# A minibinder on the strands and loops of a glyoxalase-family protein

The surface covered by this binder was a stretch of β-strands, rich in aromatic and methionine side chains and bordered by loops. It belonged to a glyoxalase/fosfomycin resistance/dioxygenase domain-containing protein from Xanthomonadaceae.

Target sequence: MHITPYLYFEGTCCAAFAHYQRVLGGELMLTTYAQMPPHAGSQVAIDAAAADLVMHVTLAGSDGPRLMGSDMPPGQRLQGAKPVSVGLGFDDTLEAERAYAALAEGGQVQMPFGETFWAEGFGMCTDRFGIQWLVNGRDRSL

Starting binder: SEEEEEEERLAKLIEKFVPILERLAETGDAVAVVALINMFIDKMYKRFPGADPVWKEFFKILAPIFEELRRVRRRRQ

The two are predicted to dock like this:
Amino acid sequence: MHITPYLYFEGTCCAAFAHYQRVLGGELMLTTYAQMPPHAGSQVAIDAAAADLVMHVTLAGSDGPRLMGSDMPPGQRLQGAKPVSVGLGFDDTLEAERAYAALAEGGQVQMPFGETFWAEGFGMCTDRFGIQWLVNGRDRSL
Amino acid sequence: SEEEEEEERLAKLIEKFVPILERLAETGDAVAVVALINMFIDKMYKRFPGADPVWKEFFKILAPIFEELRRVRRRRQ
């Protein structure tokens, strides 16, 4: 079992992860929303203030990802406390299913636990405490 | 080449992933969409390190999904 935090920011993700890299070491792999091409038939302008918004960043060590993060997409704001999603990875898919069911009880289901092309089982839920979970069982061979 | 075979494999997996992501985006839940994208990137990077050209194309595919999120959230407010 392992846990990988997904951290969300309103424009400070790049600065935060640069700091985390200085403190923790490791490699950053980062893509901004500005690196996405414009959608055909629609003009979505990204102004100078939004140019550095981070779509995805990973801080990785020799043992794999340590932290991941994003800024909220353009035009989106955090409401209340910063949103956090927690990734759980299990080697035993039955254990993953039991954990998912317990977490989902009394909460909201985004994706029911079931087979995907990347894992024997995967589900997404927000628990009764407001924490969003991504639960993977054993990885499939890809 | 082996690199070309790996890139083709990743591209096919991205094609499978996009419909799943599109369905989630219809809910208007931006946090869930970003979380699912990040989970997918993490798993595929571990399996296909150094497939940068394919990742560049994947990020092009994301633009319509974020536009759909903006549109859905506007209707719900």
């Amino acid at each position: 079992m392992h846990i990988t935090p997904y951290l969300y920011f309103e424009g400070t993700c790049c600065a935060a992860f640069a700091h985390y890299q200085r403190v923790l070491g490791g490699e950053l792999m980062l893509t901004t929303y500005a690196q996405m091409p414009p959608h055909a038939g629609s003009q979505v302008a990204i102004d100078a203030a939004a140019a550095d918004l981070v779509m995805h960043v990973t801080l990785a060590g020799s043992d794999g990802p340590r932290l991941m993060g994003s800024d909220m997409p353009p035009g989106q704001r955090l409401q209340g406390a910063k949103p956090v999603s927690v990734g759980l990875g299990f080697d035993d898919t039955l254990e993953a299913e039991r954990a998912y069911a317990a977490l989902a009880e009394g909460g909201q289901v985004q994706m029911p636990f079931g087979e995907t092309f990347w894992a024997e089982g995967f589900g997404m839920c927000t628990d009764r405490f407001g924490i969003q979970w991504l639960v993977n069982g054993r990885d499939r061979s890809l | 080449s082996e690199e070309e075979e790996e890139e083709e494999r990743l591209a096919k997996l991205i094609e499978k992933f996009v419909p799943i992501l599109e369905r989630l985006a219809e809910t208007g839940d931006a946090v869930a969409v970003v979380a699912l994208i990040n989970m997918f990137i993490d798993k595929m990077y571990k399996r296909f390190p150094g497939a940068d050209p394919v990742w560049k194309e994947f990020f092009k595919i994301l633009a319509p999904i974020f536009e759909e999120l903006r549109r859905v959230r506007r209707r719900r407010q």

The binder had three helices, with the second lying across the strands. Each mutant was built on the best design so far, called the reference, and compared with it. All structures and binding outcomes here were computed, and none was measured.

## The central helix and its flanks

We began with L24Y+A35F+K43I+L62F. Binder Leu24 grazed the target, Ala35 and Leu62 touched target Leu134 and Met55 respectively, and Lys43 formed a salt bridge with target Asp139. The mutant came out far behind in the prediction, with no reliable binding pose. Crowding at position 35 and loss of the charge pair were both plausible causes.

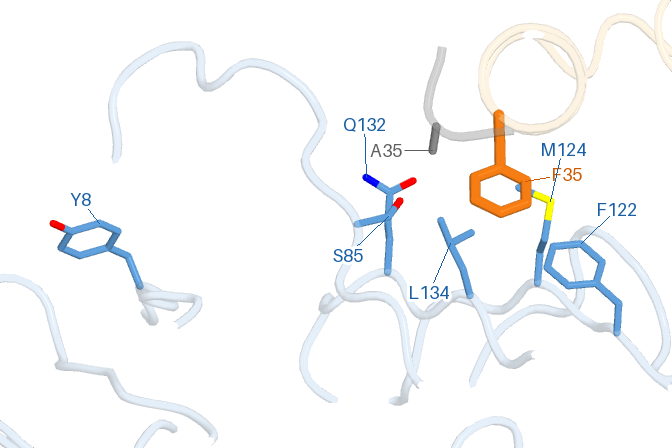
A35F near target Tyr8, Ser85 and Leu134, with the old side chain gray, the new one orange and target residues blue. Only one of the repeated predictions is pictured each time, with dashes for its possible hydrogen bonds; the text goes by what most predictions agree on, which may be fewer bonds.

Next came F17Q+I37F+Y45G+K46R. Binder Phe17 lay against target Phe117 and Trp118, and Lys46 against target Pro65, while the other two made little contact. The combination was computed to be strongly unfavorable, and its placement was uncertain. Glutamine probably suited the aromatic patch poorly, and glycine may have weakened the helix.

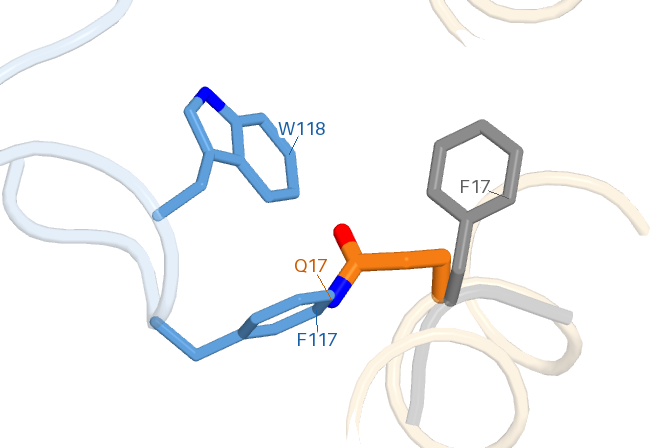
F17Q laid onto the reference pose, beside target Phe117 and Trp118.

V31I+A63S changed a valine touching target Tyr8 and Pro83, and an alanine with no lasting partner. The prediction came out about level, so the reference stayed. In a shifted pose, binder Ile31 retained only target Pro83, and the extra carbon brought no evident gain.

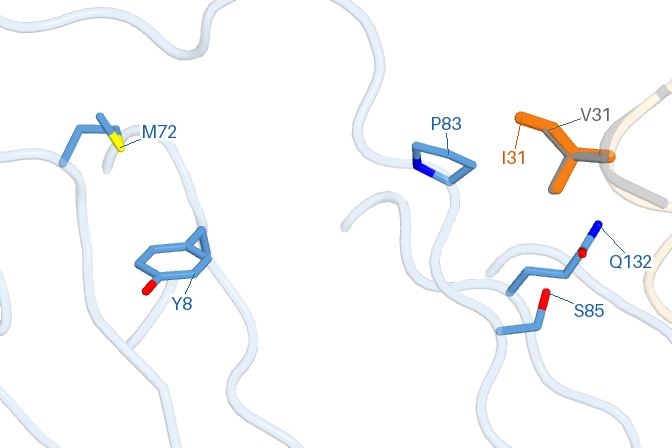
V31I near target Tyr8, Met72 and Pro83.

In D29E+D42N+L62M+L69V, binder Asp42 had touched target Met68 and Leu62 target Met55, while Asp29 and Leu69 only brushed the surface. This mutant was computed to be roughly neutral and was not kept. The pose moved, and binder Glu29 hydrogen-bonded to target Gln108 and Gln110, perhaps offsetting the contacts lost at the other positions.

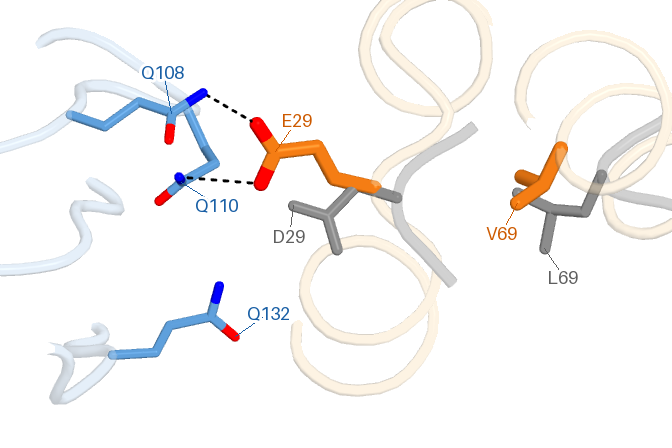
D29E and L69V, with target Gln108, Gln110 and Gln132.

K16Q+N38P replaced a lysine resting on target Phe117 and an asparagine that touched target Tyr6 and hydrogen-bonded to His56. It came out behind in the prediction. Binder Gln16 kept its partner, whereas Pro38 had none. Proline was the likelier culprit, since it cannot donate a hydrogen bond and tends to distort helices.

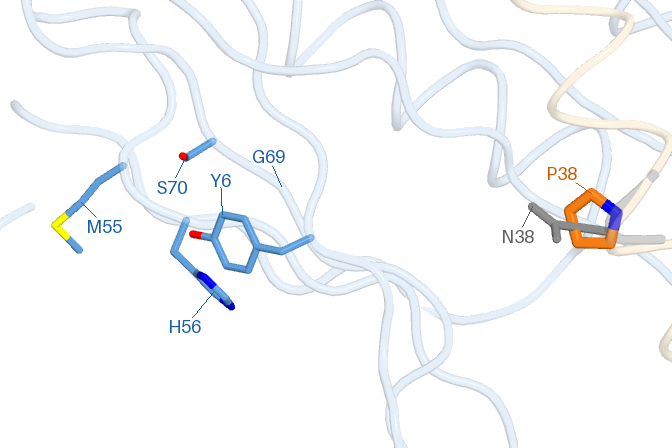
N38P near target Tyr6, His56 and Ser70.

## The hydrophobic patch and the opposite rim

L36Y+Y45I+F59L+L69S altered two packed residues and two peripheral ones. Binder Leu36 sat against target Met111, Phe122 and Met124, and Phe59 against target Thr31 and Met55. The set was computed to be very unfavorable, and no dependable pose emerged. Enlarging one nonpolar side chain while shrinking another may have spoiled the fit.

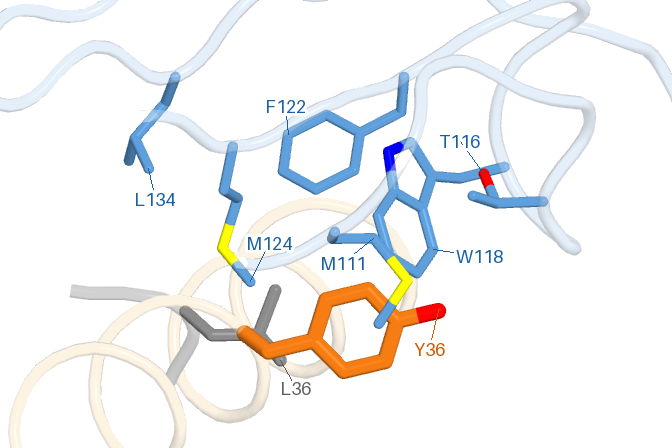
L36Y among target Met111, Phe122 and Met124.

L36E+Y45Q+A63L+L69R changed the same leucine, along with three residues making little or no contact. The mutant fell far behind in the prediction and could not be placed with confidence. Burying a carboxylate among methionines and aromatic rings would probably have been costly.

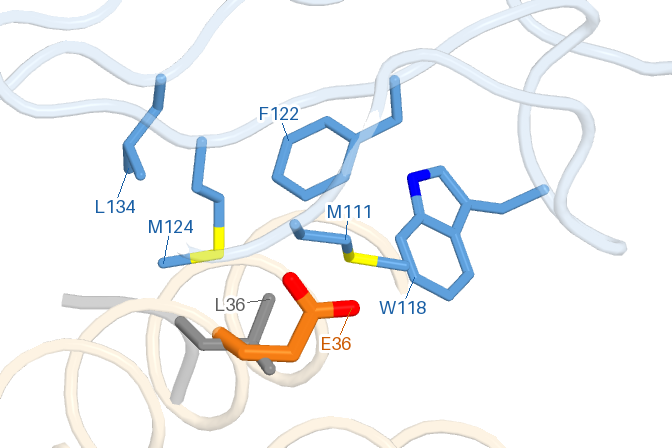
L36E near target Met111, Trp118 and Phe122.

Then came F17I+V31N+V34L+E67N. Binder Phe17 touched the target's Phe117 and Trp118, Val31 its Tyr8 and Pro83, and Val34 its Tyr8 and Pro73. Glu67 had no steady partner. This mutant came out far ahead in the prediction and became the reference.

Binder Ile17 kept both aromatic partners, and Leu34 added target Ser70 and Met72. Binder Asn31 also met Met72, while Asn67 hydrogen-bonded to the backbone of target Gln43. The longer leucine may have filled the space better, although no mutation could be credited alone.

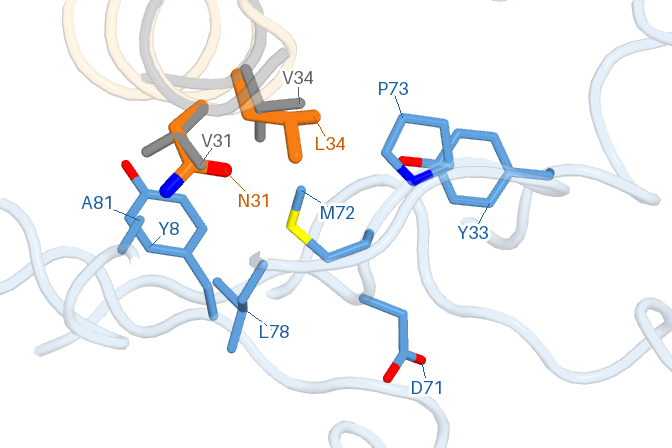
V34L and V31N near target Tyr8, Met72 and Pro73.

A32W+F66M replaced an alanine beside target Gln110 and a phenylalanine nestled among target Tyr33, Met36, Met55 and Pro73. The pair was computed to be strongly unfavorable. Binder Trp32 hydrogen-bonded to target Gln110 and reached Met124, Cys125 and Gln132, but Met66 lost its hold. The new contacts apparently did not compensate for the missing ring, or the bulky tryptophan itself disturbed the fit.

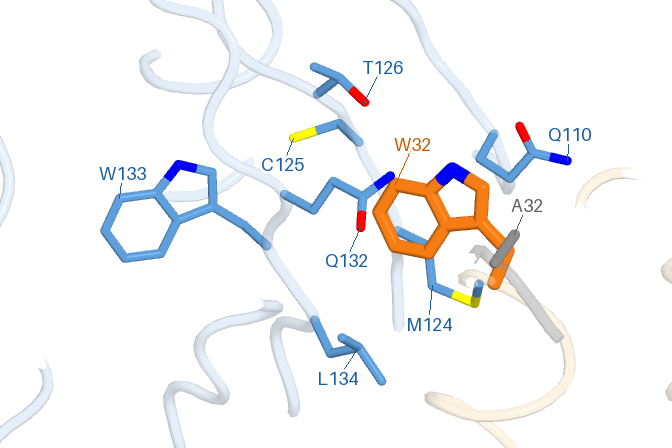
A32W near target Gln110, Met124 and Gln132.

## Along the second helix

In A30M+I41F+K43N+Y45F, binder Ala30 had touched the target's Pro73 and Gln76, Ile41 its His56, and Tyr45 its Met29, while Lys43 paired with its Asp139. The prediction put this mutant far behind. The pose shifted, and of the four only Asn43 stayed in contact, on target Phe117 and Trp118. Losing both the salt bridge and the packing probably mattered.

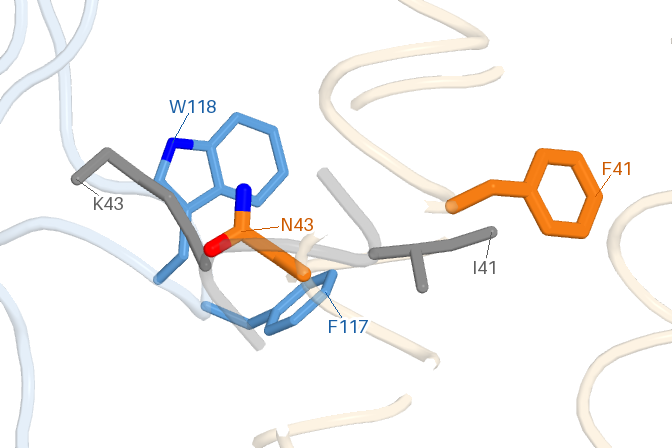
K43N and I41F with target Phe117 and Trp118, the old binder laid onto the new pose.

L36Y+K43Y changed the leucine in the hydrophobic patch and the lysine paired with target Asp139. It was computed to be highly unfavorable. Binder Tyr36 stayed on the patch but lost target Met124. Tyr43 hydrogen-bonded to the backbone of target Trp118, which may have been a poor substitute for a charge pair.

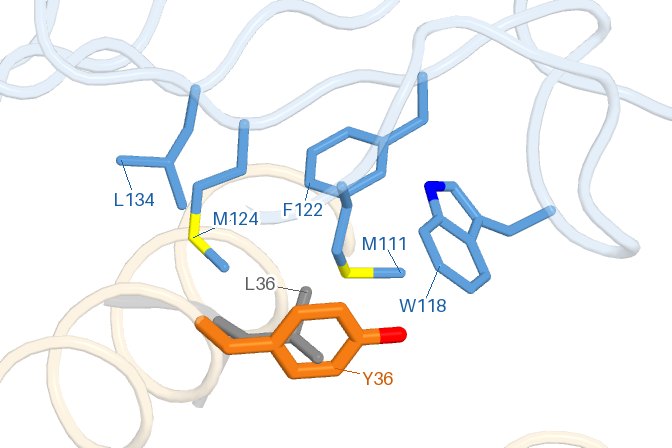
L36Y beside target Trp118, Phe122 and Met124.

L24M+L36R replaced one leucine grazing target Met124 and another packed against target Met111, Trp118, Phe122 and Met124. The mutant came out well behind in the prediction, without a trustworthy pose. As with glutamate, a charge at position 36 seemed ill suited to these nonpolar neighbors.

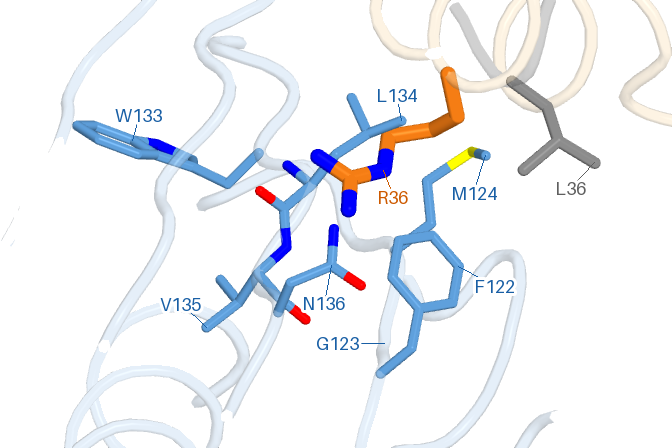
L36R laid onto the reference pose, near target Phe122, Met124 and Leu134.

For A35L+M39L+K46F+I61N, the old contacts were binder Ala35 with target Leu134, Met39 with target Tyr6, Trp118, Phe122 and Leu134, and Lys46 with target Pro65. Ile61 had none. The combination was computed to be unfavorable. Binder Leu35 touched more of the strands, but Leu39 lost target Tyr6, and binder Asp42 lost its hydrogen bonds to target Thr4 and Tyr6. Bulk at position 35 may have nudged the helix away.

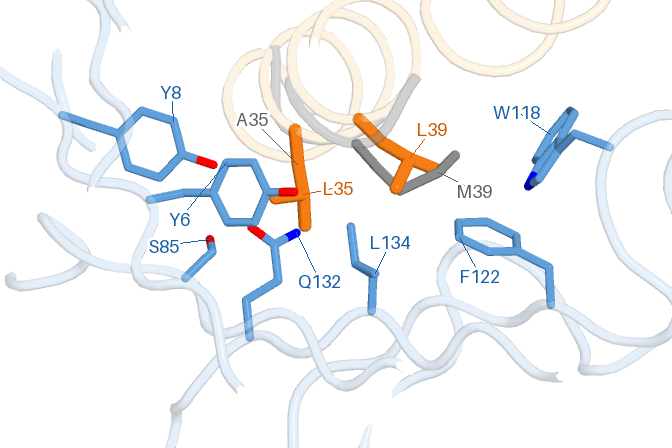
A35L and M39L near target Tyr6, Phe122 and Leu134.

A30I+A35S replaced two alanines, the first touching target Pro73 and Gln76, the second target Leu134. It came out ahead in the prediction and became the reference. Binder Ile30 lay against target Met72 and Pro73. Ser35 hydrogen-bonded to target Tyr8 and Ser85, and binder Asn31 now bonded to the backbone of target Lys82. Serine probably supplied a hydroxyl without crowding, while isoleucine covered the nonpolar loop residues, though their shares were not separated.

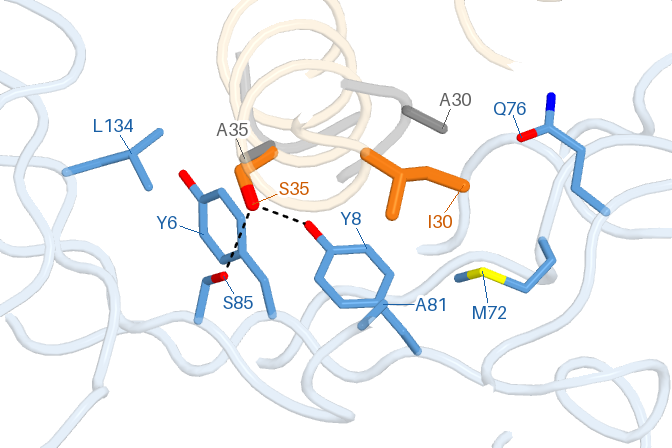
A35S and A30I near target Tyr8, Met72 and Ser85.

## The outer helices and the polar center

L13N+R70A changed a leucine on target Phe117 and Leu142 and an arginine on target Gln76. The pair was computed to be strongly unfavorable. Binder Asn13 kept only Leu142, and Ala70 scarcely reached Gln76. Loosening both outer helices may have explained the drop.

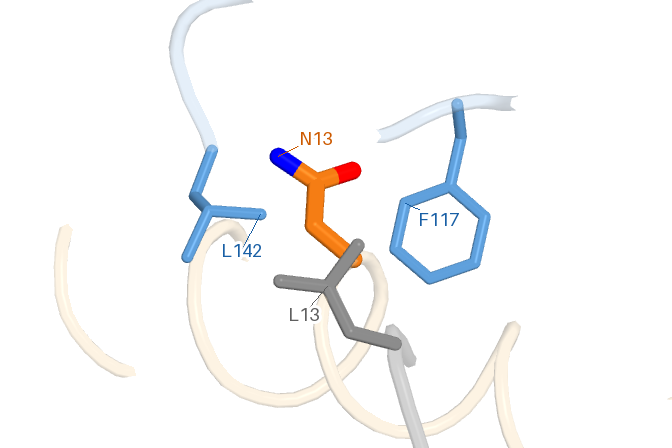
L13N beside target Phe117 and Leu142.

In I30T+F66M, binder Ile30 had covered target Met72 and Pro73, and Phe66 target Tyr33 and Pro73. This mutant landed far behind in the prediction. Neither replacement kept a steady contact, suggesting that this rim needed substantial, well-shaped nonpolar side chains.

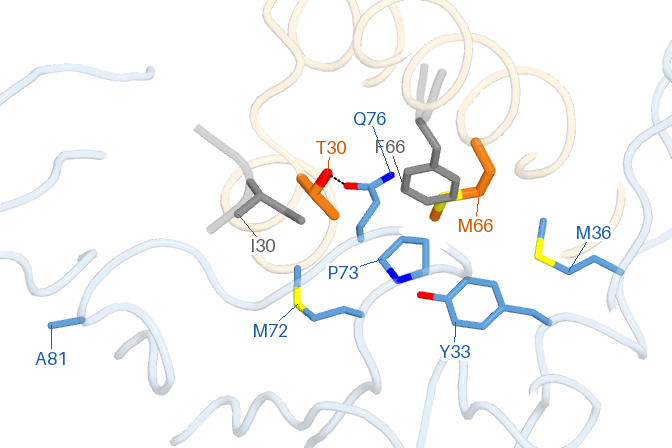
I30T and F66M near target Tyr33, Met72 and Pro73.

L34I+S35T+F40L+K43I altered binder Leu34 on the target's Tyr8 and Pro73, Ser35 bonded to its Tyr8 and Ser85, Phe40 on its Phe117, and Lys43 paired with its Asp139. The set was computed to be very unfavorable, leaving the pose unresolved. Branching close to the backbone may have crowded positions 34 and 35, and the salt bridge was also removed.

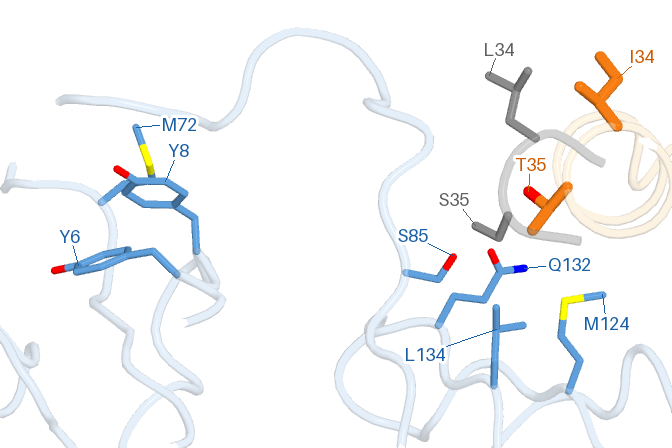
S35T and L34I near target Tyr6, Tyr8 and Ser85.

In N31S+M39Y+F40H+L69N, binder Asn31 had hydrogen-bonded to target Lys82 and Ser85. Met39 had touched target Tyr6, Trp118 and Phe122, Phe40 rested on target Phe117, and Leu69 skimmed target Gln76. The mutant came out far behind in the prediction. In a different pose, only binder His40 of the four made contact, touching target Phe117 and hydrogen-bonding to Trp118. Serine may have been too short and tyrosine too bulky.

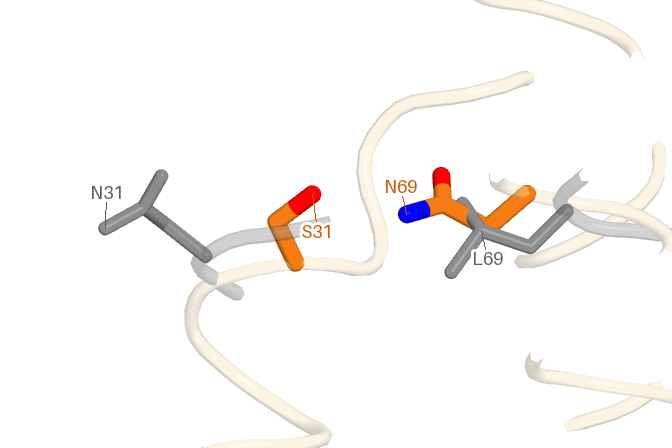
N31S and L69N, with the old binder laid onto the new pose and no target residue close enough to draw.

## The whole interface

The best design carried F17I+A30I+V31N+V34L+A35S+E67N. It came out far ahead of the start in the prediction, with a confidently modelled interface.

Final binder: SEEEEEEERLAKLIEKIVPILERLAETGDINAVLSLINMFIDKMYKRFPGADPVWKEFFKILAPIFNELRRVRRRRQ

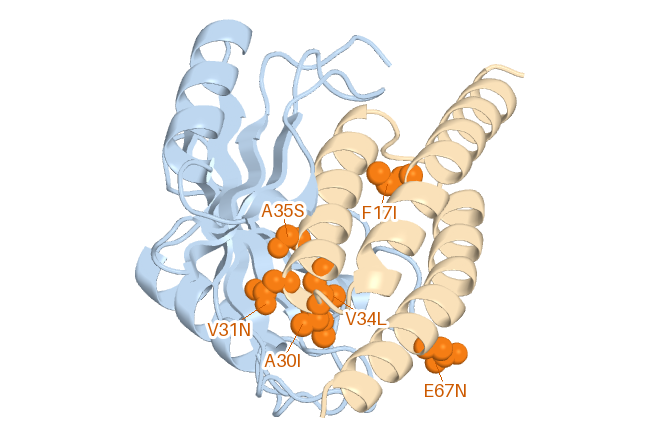
The final complex, with the target pale blue, the binder pale orange and the changed side chains as orange spheres.

Because mutations came in groups, the preferences of single positions remained inferences. The predictions favored nonpolar binder residues on both sides of the site. On one side, Leu13, Ile17, Leu36, Met39 and Phe40 covered the patch around target Phe117, Trp118 and Phe122. On the other, Ile30, Leu34 and Phe66 gathered around target Pro73.

Between them, the predictions favored compact hydrogen-bonding side chains: binder Asn31 for the target's Lys82 backbone and Ser85, Ser35 for its Tyr8 and Ser85, and Asn38 for its His56. They also favored keeping binder Lys43 opposite target Asp139. They disfavored designs with bulk at binder position 35, charge or tyrosine at 36, proline at 38, or methionine in place of the ring at 66.